The target is an mRNA-degrading endonuclease from Poribacteria bacterium.

Target sequence: MVSSTLYSGDYIPVRGDVVEINLDPQQGSEIRKRRPAVVVSSWNFNLRQNIAVVCPITRTVRGIAFEVPIPDGLPVDGVIRVDQVKSLDWGARGVKYLCYLPDEIIDIVSDKIEAIIWGE

Starting minibinder sequence: NAFLEIADEFERADNEGFRELRAYPPDDPKILALRRRLFEAARKAHAEMSSRYARFKAAESAGDEEAIEEELEELREFVREMKREIEEILEEAQ

Computed backbone of the complex, before any changes:
Amino acid sequence: MVSSTLYSGDYIPVRGDVVEINLDPQQGSEIRKRRPAVVVSSWNFNLRQNIAVVCPITRTVRGIAFEVPIPDGLPVDGVIRVDQVKSLDWGARGVKYLCYLPDEIIDIVSDKIEAIIWGE
Amino acid sequence: NAFLEIADEFERADNEGFRELRAYPPDDPKILALRRRLFEAARKAHAEMSSRYARFKAAESAGDEEAIEEELEELREFVREMKREIEEILEEAQ
């Protein structure tokens, strides 16, 4: 028998998933906005730590090198802001799966994170 | 916990498979297809493991030790099968 409602559903974020999640630093605000974001941390890390590392997706394009366009044909559009990568408690923020990215896009995002870390 | 230790076996195999496929020319259509197959297999495995984790947690909450042991054993078999699928993909790349 299931006492399984520790969070809404069975979903655990996976690298490459696009999710809808509250990105605001203030919780409990009446102007909370849920935004799409790409999960870049692994399933195992996300489960063990209750944390997901994500990059927000925005329709506002600034033309910087750390923007990765969302490919056509997905239920989200815009650019991934790799420069705005952040760590979030995904259980507390109400994560919802939307879709997943093609592996080649995940590779590009990973390369840009690496460039941020190593300055390359 | 024992569930996560078994899940780690899959994660390591997936990561190794990912790295091995990237050692091949990235513009080869056969390699691109195999990388997509690996990606899809990993996604299916993670969805299954997420569902199994929910059942494992439910069994833990109920104190149902027999259900806990059964779920762990089923996870081991599932992970073994998924690792075999990864091995098949890597063999096709050679």

All structures and binding outcomes here are computer predictions, not measurements.

## Round 1: Lys44Glu

Lys44, in the binder's second helix, has no stable contact with the target. The predicted effect of Lys44Glu on binding, judged against the starting design, is an improvement, and the variant becomes the parent sequence.

Glu44 makes no lasting contact either. Elsewhere, binder Arg22 gains a salt bridge to target Asp103, binder Glu40 lies against and hydrogen-bonds to target Tyr100, and binder Phe39 leaves target Ile106. Any benefit of the charge reversal is probably indirect.

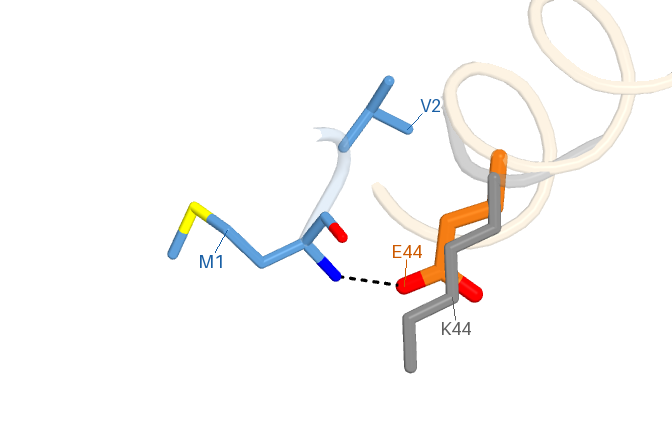
Lys44Glu with target Met1 and Val2; in the close-ups, the old side chain is gray, the new one orange and target residues blue. Dashes in these pictures mark polar contacts in a single prediction; the text goes by what most predictions agree on, which may be fewer bonds.

## Round 2: Arg22Leu/Arg43Ile

Binder Arg22, in the first helix, forms salt bridges with target Asp103 and Asp107. Binder Arg43, in the second, pairs with target Asp17 and rests on Tyr100. With Arg22Leu/Arg43Ile in place, the binder is predicted to fall far short of the parent sequence.

No reliable bound structure emerges. Hydrophobic side chains cannot pair with the target's aspartates, a likely cause, though the two mutations cannot be separated.

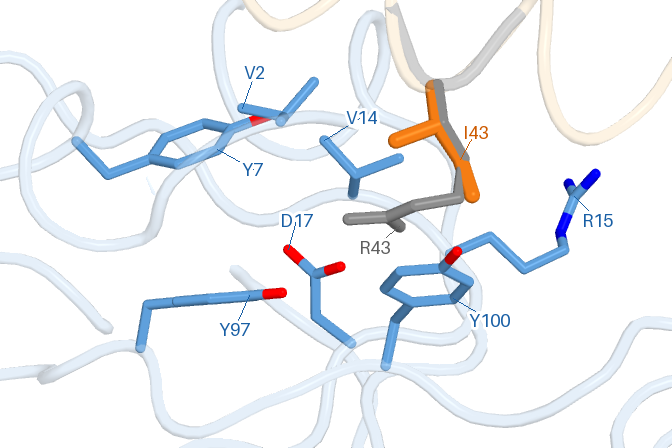
Arg43Ile, overlaid on the parent's pose, with target Asp17, Tyr97, Tyr100 and neighbors.

## Round 3: Asp8Asn/Ala54Lys

Binder Asp8, in the first helix, hydrogen-bonds to target Asn44 and forms a salt bridge with Arg48. Binder Ala54, in the second, sits against target Asp10. The Asp8Asn/Ala54Lys variant is expected to bind less tightly than the parent sequence.

Asn8 keeps the hydrogen bond but lacks the charge for the salt bridge, and Lys54 touches Asp10 without forming one. The contacts gained in round 1 also disappear. The missing charge at position 8 may contribute to the decline.

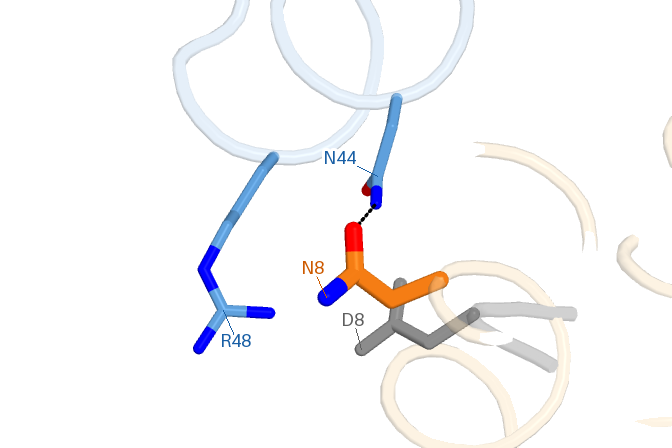
Asp8Asn with target Asn44 and Arg48.

## Round 4: Asp8Glu/Arg35Asn/Ala47Leu

Binder Asp8 engages target Asn44 and Arg48. In the binder's second helix, Arg35 pairs with target Asp107, and Ala47 grazes target Val2 and Tyr7. The Asp8Glu/Arg35Asn/Ala47Leu variant's modelled grip on the target is looser than before.

Glu8 only brushes Asp8's partners, Asn35 loses the salt bridge, and Leu47 just reaches target Val14. Binder Arg22 also lets go of both target aspartates, although binder Arg36 picks up Asp103. The net loss of charge pairing is a plausible explanation.

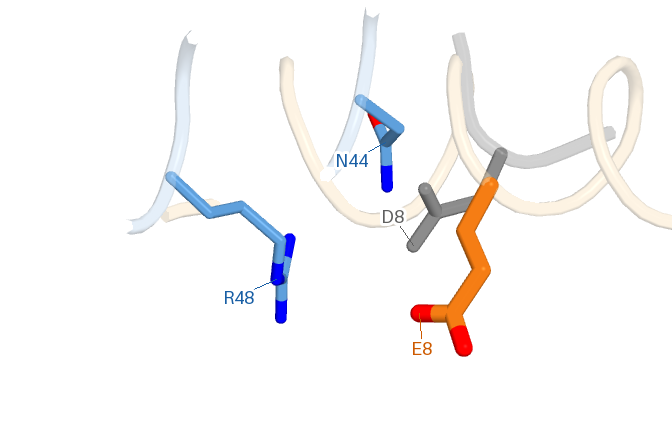
Asp8Glu with target Asn44 and Arg48.

## Round 5: Arg43Val/Ser50Phe

Binder Arg43 contacts target Asp17 and Tyr100. Further along the same helix, Ser50 nestles against target Ile12 and hydrogen-bonds to Trp43. Basically, Arg43Val/Ser50Phe pushes predicted binding sharply downward.

The variant cannot be placed on the target with any certainty. Valine removes a charge pair, while phenylalanine trades a small hydroxyl group for a bulky ring, and either could be responsible.

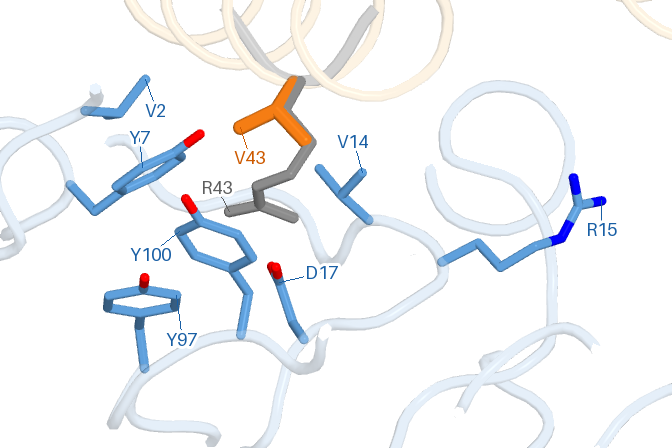
Arg43Val, overlaid on the parent's pose, with target Asp17, Tyr97, Tyr100 and neighbors.

## Round 6: Ala47Ile

Binder Ala47 makes only glancing contact with target Val2 and Tyr7. With Ala47Ile, the prediction is that the binder may well bind much as before, and the parent sequence stays unchanged.

Ile47 settles against Tyr7. Binder Arg43 adds hydrogen bonds to target Tyr7 and Tyr97, and binder His46 adds a backbone hydrogen bond with target Trp43, which binder Ala7 no longer touches. There seems to be room for a larger side chain here, but little reward for it alone.

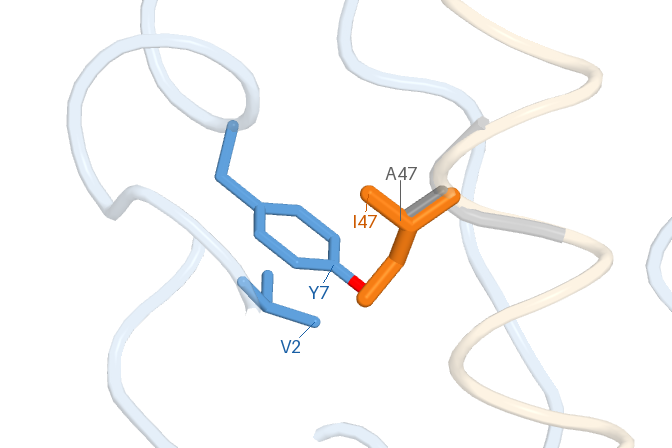
Ala47Ile with target Val2 and Tyr7.

## Round 7: Asp8Glu/Glu44Tyr

Binder Asp8 bonds to target Asn44 and Arg48, while binder Glu44 has no regular partner. The computed effect of Asp8Glu/Glu44Tyr on binding, judged against the parent sequence, is a large reduction.

Glu8 retains the salt bridge but loses the hydrogen bond, and Tyr44 finds no partner. Binder Arg22 swaps target Asp103 and Asp107 for Asp111, and binder Arg36 loses target Glu104. Glutamate's extra length may suit position 8 poorly, but this variant also removes the negative charge added in round 1.

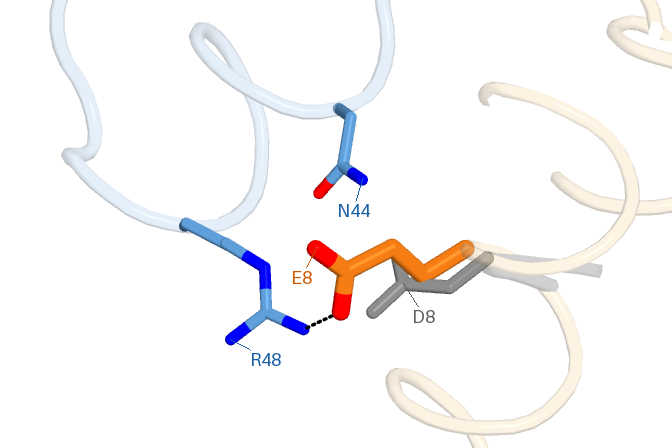
Asp8Glu with target Asn44 and Arg48.

## Round 8: Glu5Asp/Phe39Lys/Ser50Trp

Binder Glu5, in the first helix, skims target Arg48. Binder Phe39, in the second, lies across target Tyr100, Pro102 and Asp103, and binder Ser50 contacts target Ile12 and Trp43. With Glu5Asp/Phe39Lys/Ser50Trp in place, the modelled binder appears to underperform the parent sequence badly.

Asp5 and Lys39 form new salt bridges, to Arg48 and Asp103 respectively, and the first helix reaches target Arg15. However, Lys39 leaves Pro102, Trp50 loses the hydrogen bond to Trp43, and binder Arg22 loses its salt bridges. The new charge pairs apparently cannot make up for a disturbed fit.

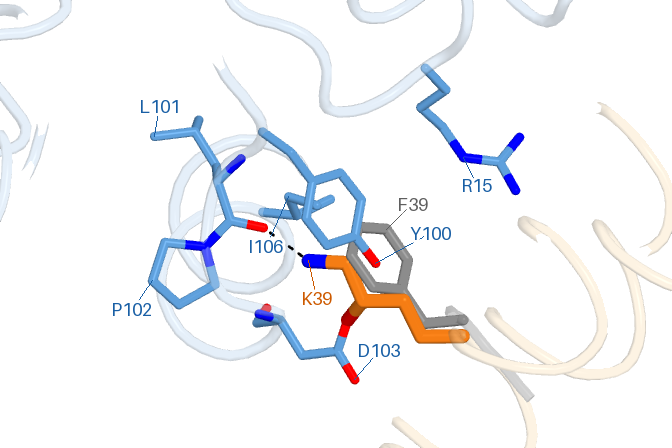
Phe39Lys with target Tyr100, Pro102, Asp103 and neighbors.

## Round 9: His46Tyr/Ala47Ile

Binder His46, in the second helix, rests against target Val14 and Trp43, and the adjacent Ala47 grazes target Val2 and Tyr7. The His46Tyr/Ala47Ile variant should, by prediction, bind more tightly than the parent sequence, which it replaces.

Tyr46 keeps both contacts and adds a backbone hydrogen bond with Trp43, while Ile47 has no persistent contact. Binder Arg36 gains a salt bridge to target Asp103, and binder Arg43 a hydrogen bond to target Tyr97. Since Ala47Ile alone is neutral, the gain points to Tyr46, by itself or together with Ile47. Its larger ring may cover this hydrophobic patch better.

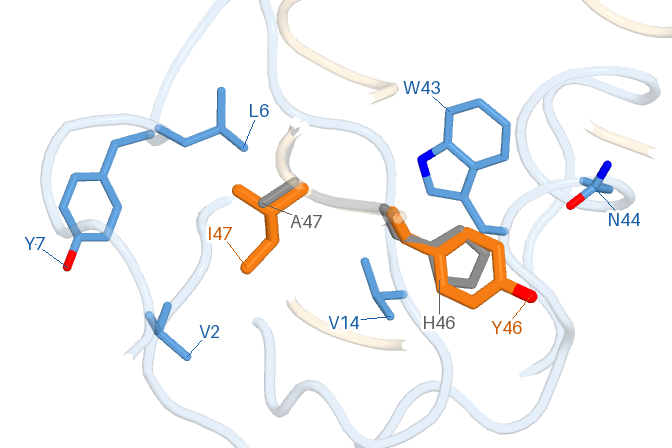
His46Tyr/Ala47Ile with target Tyr7, Val14, Trp43 and neighbors.

## Round 10: Arg43Gly/Met49His

Binder Arg43 now engages target Asp17, Tyr97 and Tyr100. Binder Met49, in the same helix, leans on target Trp43. The Arg43Gly/Met49His variant's predicted grip is far looser than before.

No trustworthy complex is obtained. Glycine removes all of the arginine's side-chain interactions and tends to destabilize helices. That could be enough, though His49 may add to the loss.

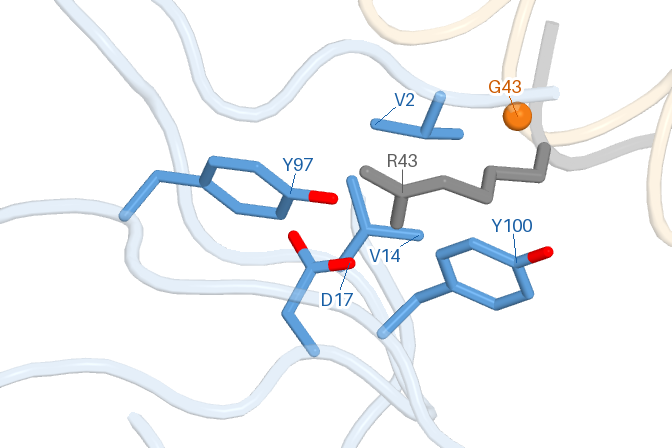
Arg43Gly with target Asp17, Tyr97, Tyr100 and neighbors.

## Round 11: Asp8Tyr/Phe39Tyr/Ala54Arg

Binder Asp8 bonds to target Asn44 and Arg48, Phe39 covers target Tyr100, Pro102, Asp103 and Ile106, and Ala54 touches target Asp10. Basically, Asp8Tyr/Phe39Tyr/Ala54Arg leaves computed binding about where it was, and none of the mutations is carried forward.

Tyr8 lies against Asn44 but gives up both polar bonds. Tyr39 leaves Ile106 and hydrogen-bonds to the backbone of target Leu101, while Arg54 forms a salt bridge with Asp10. Gains and losses may be cancelling out.

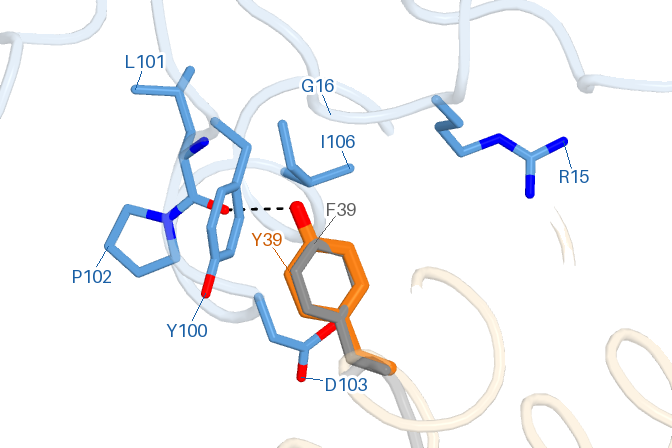
Phe39Tyr with target Tyr100, Leu101, Pro102, Asp103, Ile106 and neighbors.

## Round 12: Met49Ala

Binder Met49 lies against target Trp43. With Met49Ala, the modelled binder may well hold the target just as before, and the parent sequence keeps its methionine.

Ala49 still touches Trp43, and the only contact lost is between binder Phe39 and target Pro102. Methionine's long side chain seems to add little here.

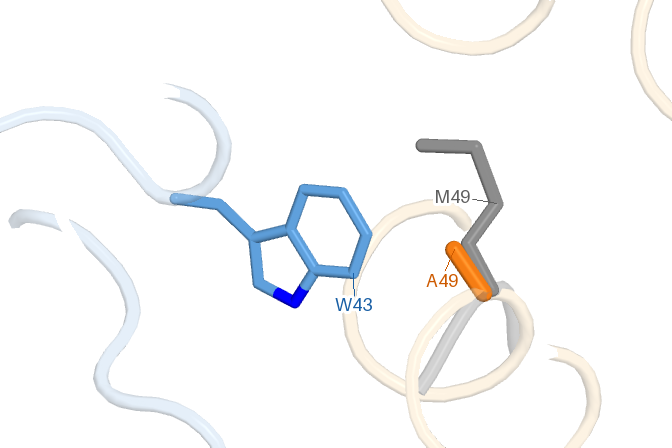
Met49Ala with target Trp43.

## Round 13: Glu40Ile/Met49Arg

Binder Glu40, in the second helix, rests on and hydrogen-bonds to target Tyr100, while binder Met49 contacts target Trp43. The predicted effect of Glu40Ile/Met49Arg, judged against the parent sequence, is a steep reduction in binding.

The binding arrangement is too uncertain to read contacts from. Isoleucine cannot supply Glu40's hydrogen bond, and arginine brings a charge to a nonpolar contact. Either could matter.

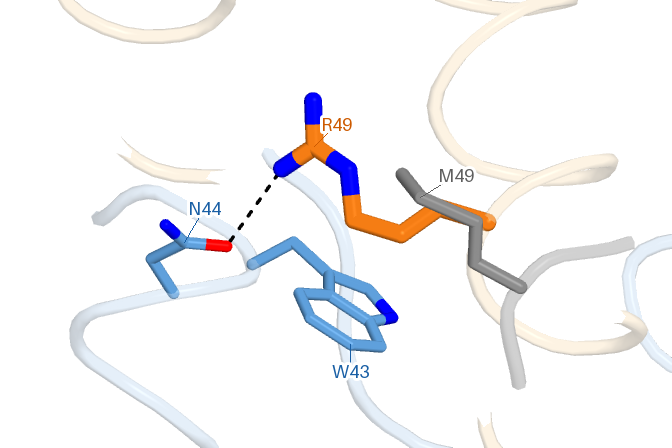
Met49Arg with target Trp43 and Asn44.

## Round 14: Glu11Gln/Arg35Ala/Arg43Ala

Binder Glu11, in the first helix, hydrogen-bonds to target Ser42 and touches Asn44. Binder Arg35 now only brushes target Asp103, while Arg43 holds target Asp17, Tyr97 and Tyr100. With Glu11Gln/Arg35Ala/Arg43Ala in place, the binder is predicted to trail far behind the parent sequence.

The variant has no dependable bound structure, as with isoleucine, valine and glycine at position 43. The shared loss of Arg43 is the likeliest cause, although it is never mutated alone.

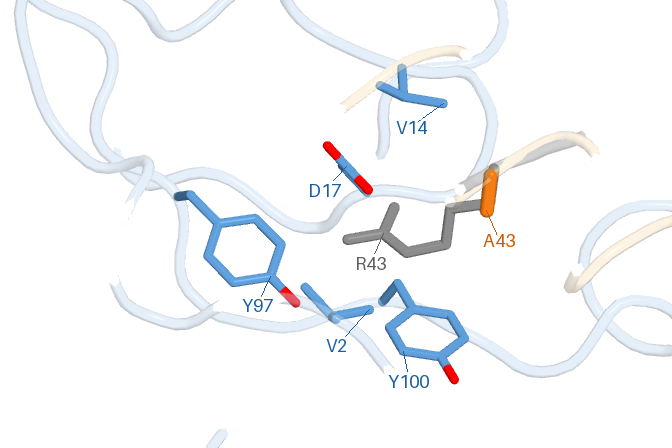
Arg43Ala, overlaid on the parent's pose, with target Asp17, Tyr97, Tyr100 and neighbors.

## Round 15: Leu4Phe/Glu11Gln/Phe39Tyr

Binder Leu4, early in the first helix, sits against target Leu47 and Arg48. Binder Glu11 contacts target Ser42 and Asn44, and Phe39 covers target Tyr100, Pro102, Asp103 and Ile106. The Leu4Phe/Glu11Gln/Phe39Tyr variant is expected to bind more tightly than the parent sequence and takes its place.

All of those contacts survive. Tyr39 adds the hydrogen bond to the backbone of target Leu101, this time without leaving Ile106, and binder Arg36 settles against target Asp103. The added hydroxyl and the broader ring at position 4 are plausible contributors, but no single mutation can be credited.

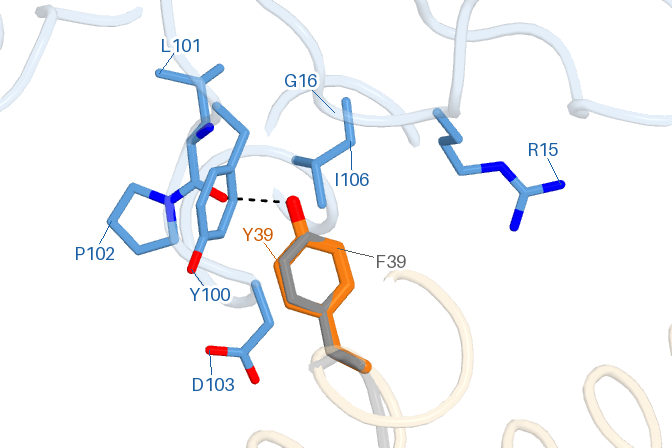
Phe39Tyr with target Tyr100, Leu101, Pro102, Asp103, Ile106 and neighbors.

## Round 16: Ser50Asp

Binder Ser50 tucks against target Ile12 and hydrogen-bonds to Trp43. The Ser50Asp variant's computed grip is much looser than before, so the serine stays.

No credible complex is found. Aspartate probably pays a heavy price for burying its charge beside Ile12, and it may also be repelled by target Asp10. The variants carrying phenylalanine or tryptophan here also fare poorly, consistent with a site that needs a small, uncharged residue.

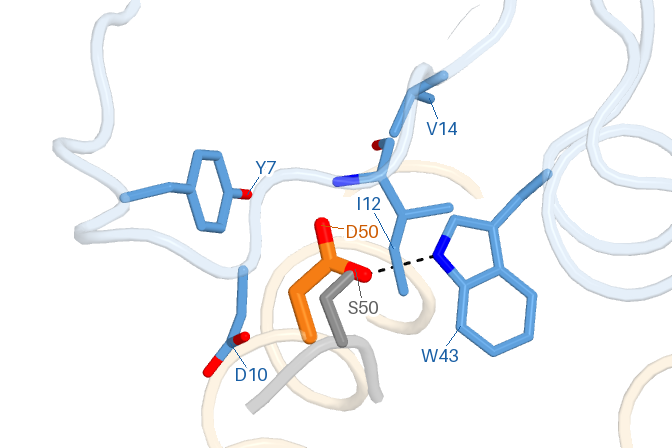
Ser50Asp with target Tyr7, Asp10, Ile12, Val14 and Trp43.

## What the predictions favor

The best design comes from round 15 and carries Leu4Phe/Glu11Gln/Phe39Tyr/Lys44Glu/His46Tyr/Ala47Ile. It is predicted to bind far better than the starting design, and its interface is modelled with confidence.

Final sequence: NAFFEIADEFQRADNEGFRELRAYPPDDPKILALRRRLYEAAREAYIEMSSRYARFKAAESAGDEEAIEEELEELREFVREMKREIEEILEEAQ

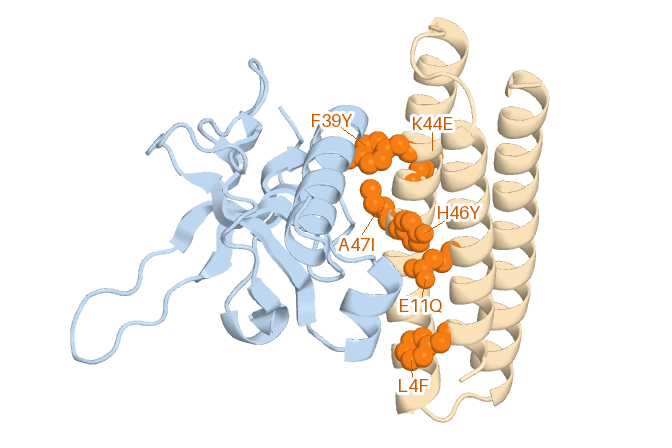
The final complex, with the target pale blue, the binder pale orange and side chains that differ from the start as orange spheres.

The predictions favor a second helix that keeps Arg43 against target Asp17, Tyr97 and Tyr100, and Ser50 against target Ile12 and Trp43. Aromatic residues suit the surfaces nearby, with binder Tyr46 over target Val14 and Trp43, and binder Tyr39 along the target's Tyr100 to Ile106 stretch. Binder Glu40 supplies a hydrogen bond to Tyr100, and glutamate is preferred to lysine at binder position 44 despite making no steady contact.

In the first helix, the favored design sets Phe4 against target Leu47 and Arg48, Asp8 against Asn44 and Arg48, and Gln11 against Ser42. Binder Arg22 and Arg36 answer the target's acidic Asp103, Glu104 and Asp107. There is some latitude elsewhere, as binder position 47 accepts alanine or isoleucine, and position 49 methionine or alanine.

The clearest thing to avoid is a negative charge at binder position 50. Judging from variants with several mutations, the predictions also disfavor replacing Arg43, adding bulk at position 50, and giving up the salt bridges of Asp8 and Arg22 without compensation.